# Tuning a minibinder against an AAA family ATPase

The surface this binder covers is a mostly helical patch on an AAA family ATPase from Actinomycetota. It mixes aromatic, aliphatic and polar side chains, and takes in some strand and loop as well.

The target sequence: MATFHLVSAPIGAGKTTKALEIADQTDAILLSPDQWMHASGIPLRNSEVRTYIEQAQLKIALLVLSQGSDVVIDWGTWGRAERLDIISRVKAEGNTVNGYFLTPELSVLMSQVETRESNWRISDRATPSEIVDSLENFENPQSDELLEYAEIWFSGCEGF

The binder has 64 residues, with two helices joined by a loop. Its starting sequence: MPTEEEREEFAERLEEEFLEFAEVIESYEGDDGRPFVIEAFYEPAEEIFEKVEKKYERQEEERQ

All the structures and binding outcomes here come from a model, and none has been measured. Each step makes one or more swaps in the parent sequence, meaning the best design so far. Target residues are always labelled as such, and all others belong to the binder.

## Step 1: R13F, L14K and K55H

Together, these swaps are predicted to destabilize the complex severely. In the parent, R13 and L14 on the first helix rest against target L63 and I60, while K55 on the second meets target S69. The variant cannot be placed reliably. Putting a charge beside the target's hydrophobic I60 is a plausible cause, though L14K is not tested alone.

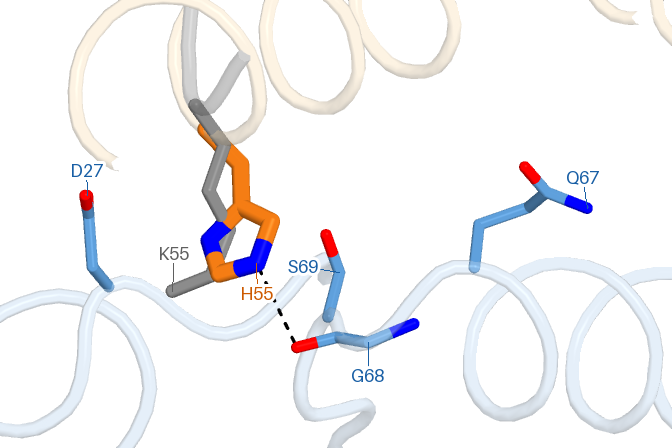
K55H near target D27, Q67 and S69, with the old side chain in gray, the new one in orange and target residues in blue. Here and below, any dashes link polar atoms that lie close in one sampled model; the text follows the consensus of the predictions, so the two can differ.

## Step 2: F41Q

The F41Q variant, set against the parent sequence, is a stronger predicted binder. F41, on the second helix, lies against target W36 and S40, whereas glutamine makes no lasting contact. Elsewhere, E17 gains target I60 and I25 gains target Y52, while F21 leaves target A56 and hydrogen bonds to target E48 and S40 disappear. Removing the bulky ring may let the binder settle differently. F41Q is carried forward.

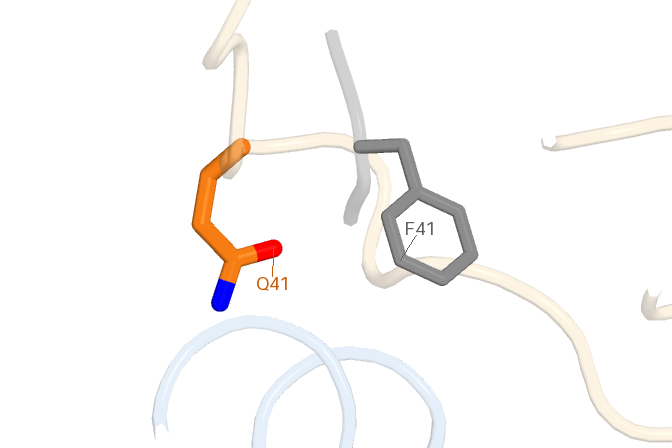
F41Q, with the old binder laid onto the new pose and no target residue close enough to draw.

## Step 3: E6T, V24M and Y42H

Against the target, this variant performs far worse than its parent in the prediction. Beforehand, E6 grazes target Q67, V24 meets target Y52, and Y42 covers target W36 and A39. No dependable arrangement emerges afterwards. Disturbed packing around the two target aromatics could be responsible.

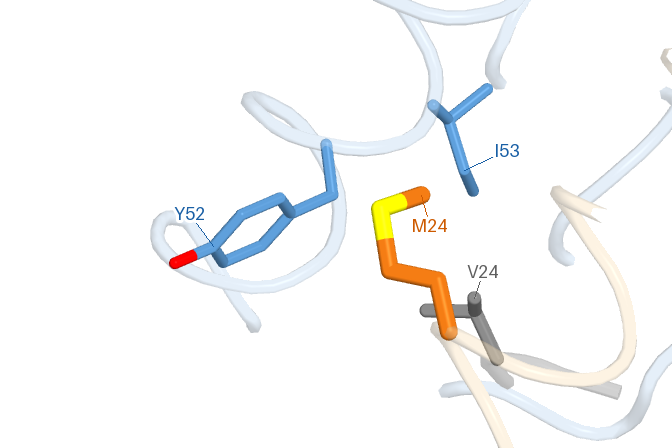
V24M beside target Y52 and I53.

## Step 4: P2H, V24Y and V52N

This variant is expected to show much weaker binding than the parent sequence. There, P2 touches target Q67, V24 touches target Y52, and V52 skims target I29, V64, Q67 and S69. Polar asparagine may suit that partly greasy spot poorly, but the new complex is too uncertain to single out a swap.

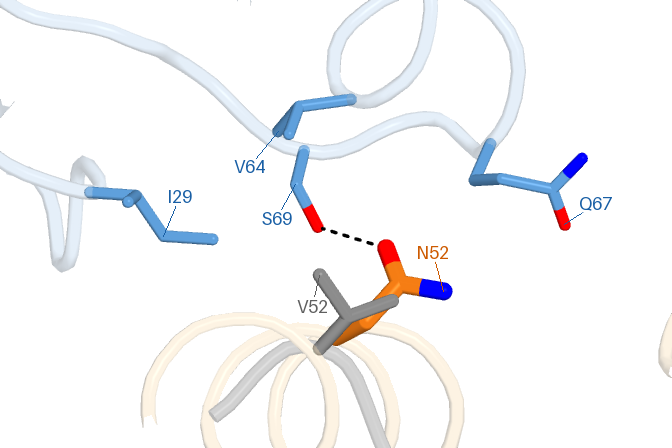
V52N among target I29, V64, Q67 and S69.

## Step 5: E17V, Y28E and Y42W

The short version for this trio: far worse predicted binding. The parent sets E17 against target K59 and I60, loop residue Y28 against target E48 and V49, and Y42 against target W36 and A39. The variant finds no convincing fit. Charge may matter, since the swaps remove an acid near a lysine and add one near a glutamate.

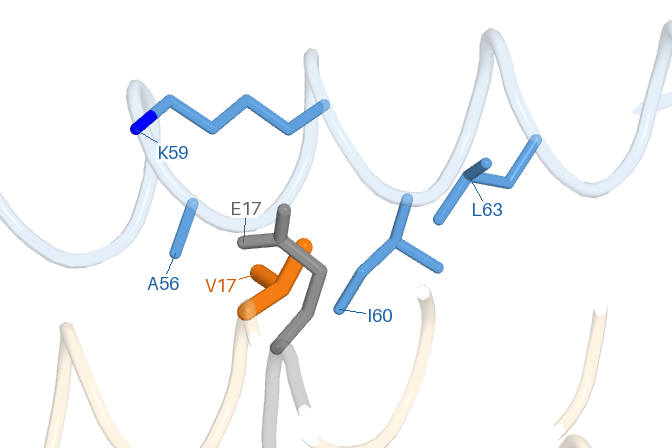
E17V near target A56, K59, I60 and L63.

## Step 6: R13Q

There is reason to expect that R13Q makes binding neither stronger nor weaker. Glutamine leans on target L63 as arginine does, suggesting that this contact needs the side chain's carbon stem more than its charge. K55 loses a hydrogen bond to the backbone of target D27 at little apparent cost. The parent sequence stays.

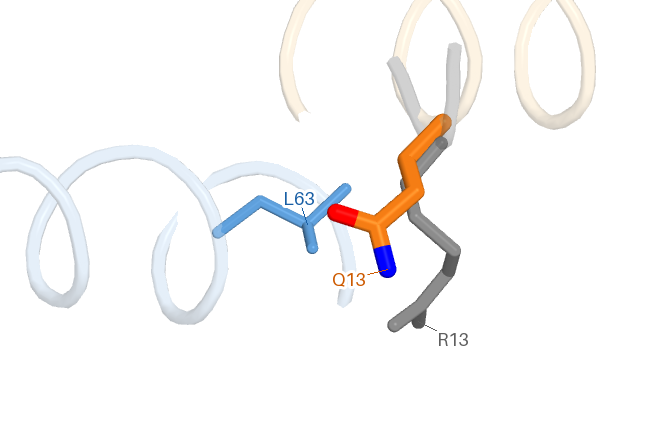
R13Q beside target L63.

## Step 7: P2Y, R13H and K55A

The modelled outcome of these swaps is a less stable complex. Tyrosine gives up proline's contact with target Q67, while histidine still reaches target L63. Short alanine only brushes target D27 and S69, losing lysine's packing and its hydrogen bond. A new salt bridge from E20 to target K59 apparently cannot make up the difference.

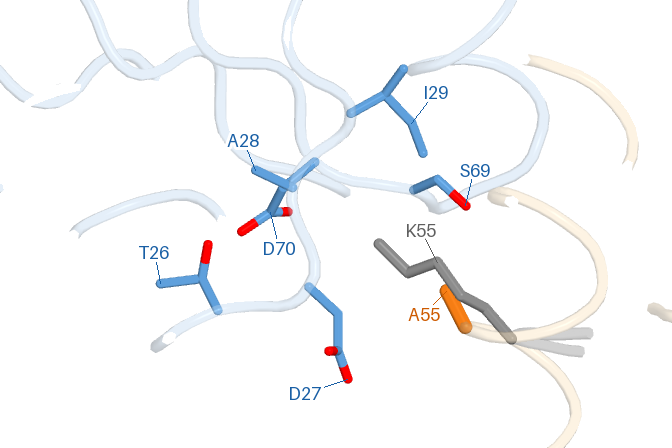
K55A near target D27, I29, S69 and their neighbours.

## Step 8: V24Y, P44I and Q59M

Set against the parent sequence, this variant is computed to be a stronger binder. Y24 keeps valine's contact with target Y52 and extends to target V49. I44 settles against target W36, which proline hardly reaches, and M59 adds a contact with target G68. I25 loses target Y52, and K55 its hydrogen bond to target D27.

Broader nonpolar contact probably explains the gain, and all three swaps are kept. V24Y also appears in step 4, so the tyrosine alone is unlikely to explain that loss.

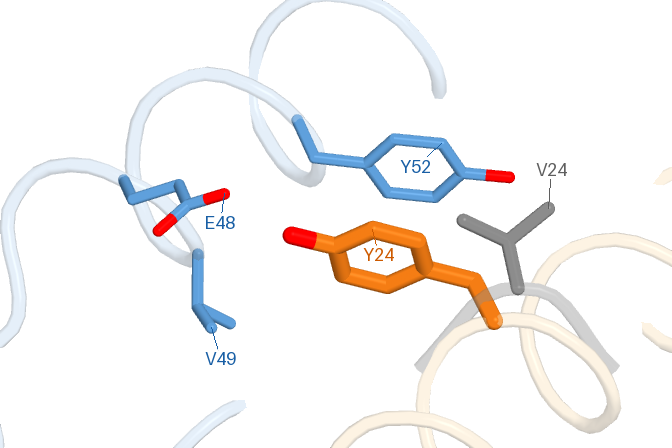
V24Y beside target E48, V49 and Y52.

## Step 9: R7T, F21K and Y28Q

In the model, this variant fares far worse against the target than its parent. R7 only grazes target Q67 and Y28 meets target V49, but F21 nestles among target W36, Y52 and I53. Burying a lysine there would probably be costly, although the variant yields no trustworthy structure to confirm it.

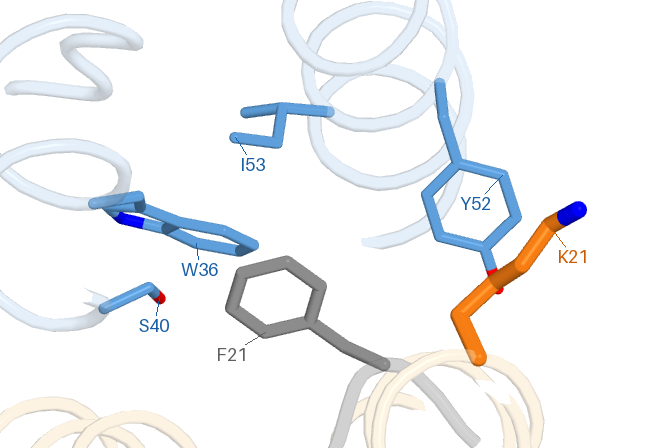
F21K among target W36, S40, Y52 and I53, with the variant laid onto the earlier design's pose.

## Step 10: P2V

P2V is predicted to show weaker binding than the parent sequence. Valine preserves the contact with target Q67, while M59 loses target G68. Proline's rigidity may help arrange the binder's ends, but the local contact does not explain the drop.

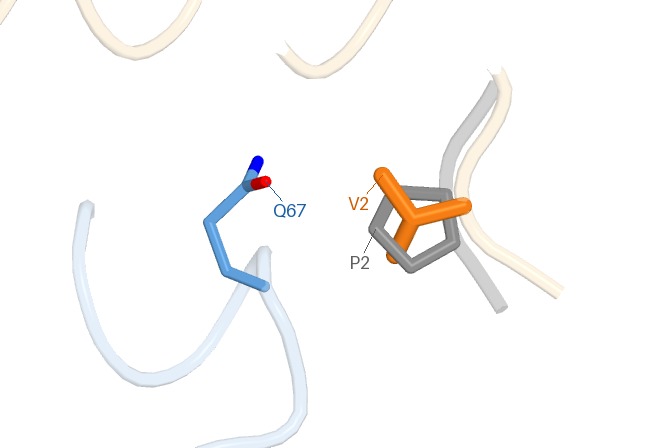
P2V beside target Q67.

## Step 11: P2R, E20V and Y28W

In short, the prediction for these swaps is worse binding. Arginine trades proline's packing on target Q67 for a hydrogen bond, and position 20 stays at the fringe of target Y52. Tryptophan keeps tyrosine's contact with target V49 and adds target N46. Losses elsewhere may outweigh this: F10 leaves target V64, M59 leaves target G68, and Y56 loses its own hydrogen bond to target Q67.

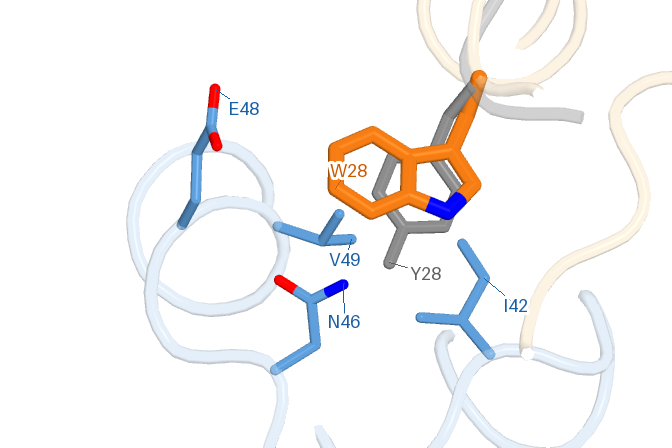
Y28W near target I42, N46, E48 and V49.

## Step 12: F18V

F18V can be expected to weaken binding. From the first helix, F18 spans target W36 and I60, whereas valine scarcely reaches the latter. I25 also loses target I42, and M59 loses target G68. This single swap suggests that being hydrophobic is not enough at position 18, and that size matters too.

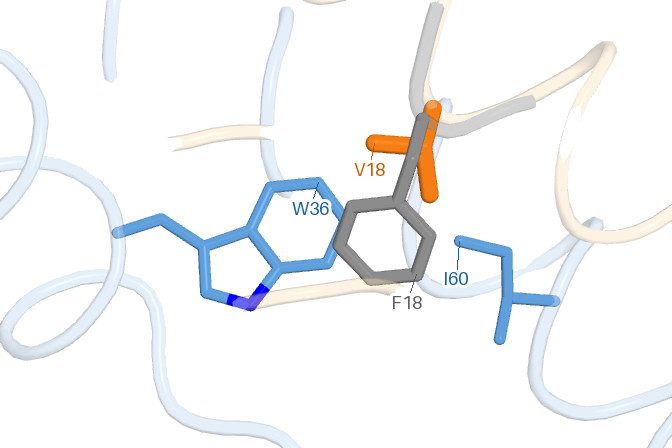
F18V near target W36 and I60.

## Step 13: P2A, Y28N and I48L

The computed result is a greatly destabilized complex. Alanine and asparagine let go of target Q67 and V49 respectively, while leucine keeps isoleucine's contact with target I29. New polar links from E20 to target Y52 and from K55 to target D27 seem a poor exchange for the lost packing.

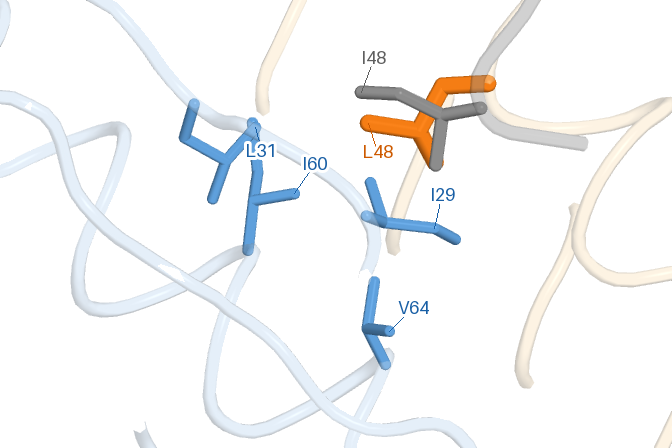
I48L among target I29, L31, I60 and V64.

## Step 14: R7M, F18L and K51E

Next to the parent sequence, this variant is a far weaker predicted binder. Before the swaps, R7 brushes target Q67, F18 bridges target W36 and I60, and K51 lies along target I29. Afterwards the binder's placement is unresolved. Losing the F18 ring would fit step 12, though the charge changes may also contribute.

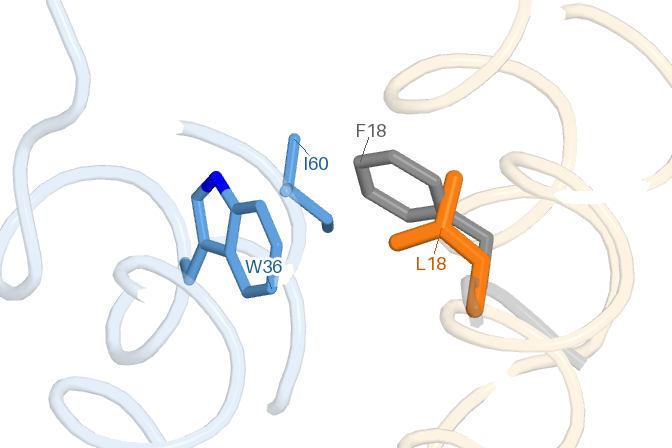
F18L near target W36 and I60.

## Step 15: F21L, G30P and V37I

Against the target, this variant is predicted to perform far better than its parent. L21 retains target W36 and Y52 while releasing target I53. In the loop, I37 keeps valine's packing on target S40 and adds hydrogen bonds to it through its own backbone. Position 30 has no steady contact before or after, though proline may stiffen the loop.

Q41 now hydrogen bonds to the backbone of target W36, I48 shifts from target I29 to target W36, and Y56 leaves target Q67. A better seated loop is a reasonable explanation, but the credit cannot be divided. All three swaps go forward.

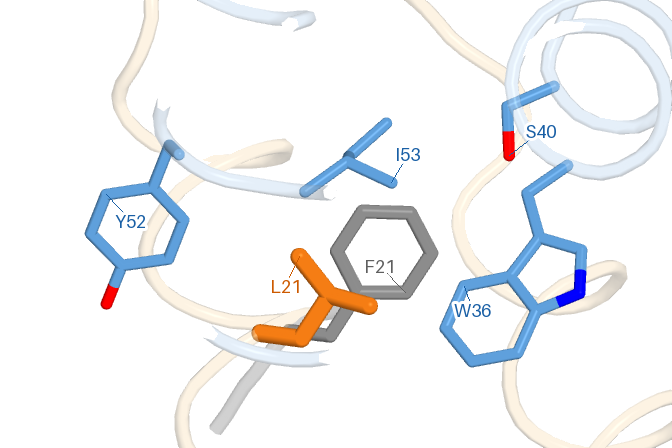
F21L among target W36, S40, Y52 and I53.

## Step 16: I44Y, I48M and K51G

This variant is expected to bind much more weakly than the parent sequence. Both isoleucines originally rest on target W36. Y44 keeps that contact, adds target A39 and hydrogen bonds to the backbone of target Q35. M48 reaches target I29, L31, I60 and V64, while G51 nearly loses lysine's contact with target I29. These richer contacts do not explain the result; glycine may weaken the second helix.

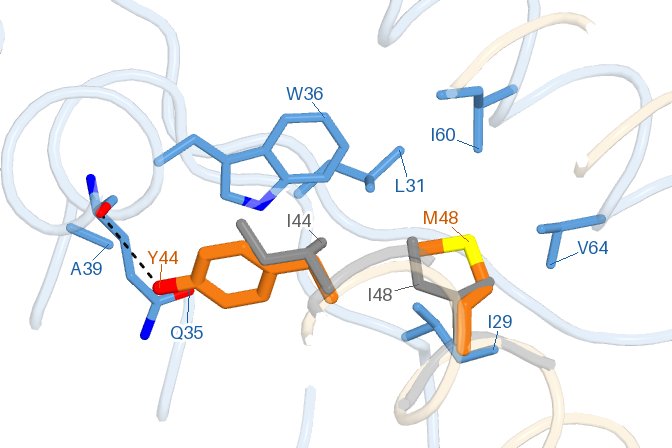
I48M and I44Y near target I29, L31, Q35, W36, A39, I60 and V64.

## Step 17: E17I, E20R and K51E

The short version here: much worse modelled binding. I17 keeps target K59 and I60 and adds target A56, position 20 still skims target Y52, and E51 still meets target I29. Elsewhere, V52 loses target V64 and Y56 regains its hydrogen bond to target Q67. With packing so similar, charge is a plausible cause, since the first helix loses two acids near target K59.

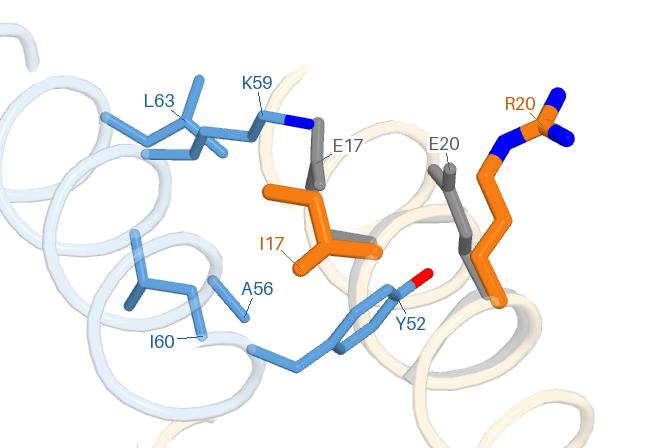
E17I and E20R near target Y52, A56, K59, I60 and L63.

## Step 18: F36I

There is reason to expect weaker binding from F36I. The phenylalanine lies across the target loop at G41, I42 and P43, where isoleucine makes only glancing contact. Y28 trades target E48 for target I42, and I37 loses a hydrogen bond to target S40. R34 gains one to target S123 but approaches the like charge of target R121. The flat ring seems to help position the binder's loop, and F36 stays.

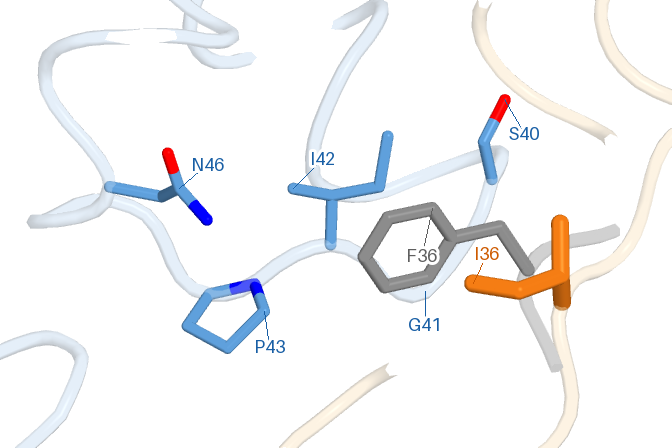
F36I near target S40, G41, I42, P43 and N46.

## What this target wants from a binder

The best design comes from step 15 and carries F21L, V24Y, G30P, V37I, F41Q, P44I and Q59M. It is predicted to bind far better than the start, with a confidently modelled interface.

Its sequence: MPTEEEREEFAERLEEEFLELAEYIESYEPDDGRPFIIEAQYEIAEEIFEKVEKKYERMEEERQ

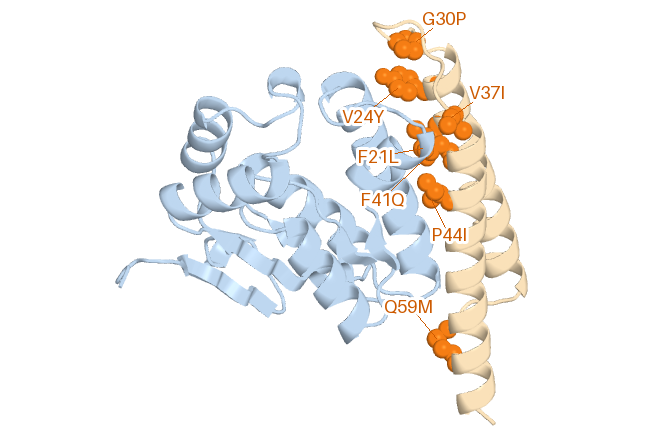
The whole final complex, with the target in pale blue, the binder in pale orange and side chains that differ from the start as orange spheres.

The predictions favor a hydrophobic face over target W36, Y52, I60 and L63. F10, L14, F18, L21 and Y24 supply it from the first helix, and I44 and I48 from the second. Position 18 appears to need a large ring, while leucine serves at 21 and glutamine beats phenylalanine at 41. At the edges, they favor proline at 2 and accept arginine or glutamine at 13.

In the loop, they favor phenylalanine at 36 against target G41 to P43. Combined swaps point more tentatively to tyrosine at 28 near target E48 and V49, proline at 30, and isoleucine at 37 with its backbone bonded to target S40.

Combined swaps also argue against lysine at 14 or 21, stripping acids from around target K59, and glycine or glutamate at 51. Extra contacts alone are a poor guide, since several variants gain them and still have weaker predicted binding.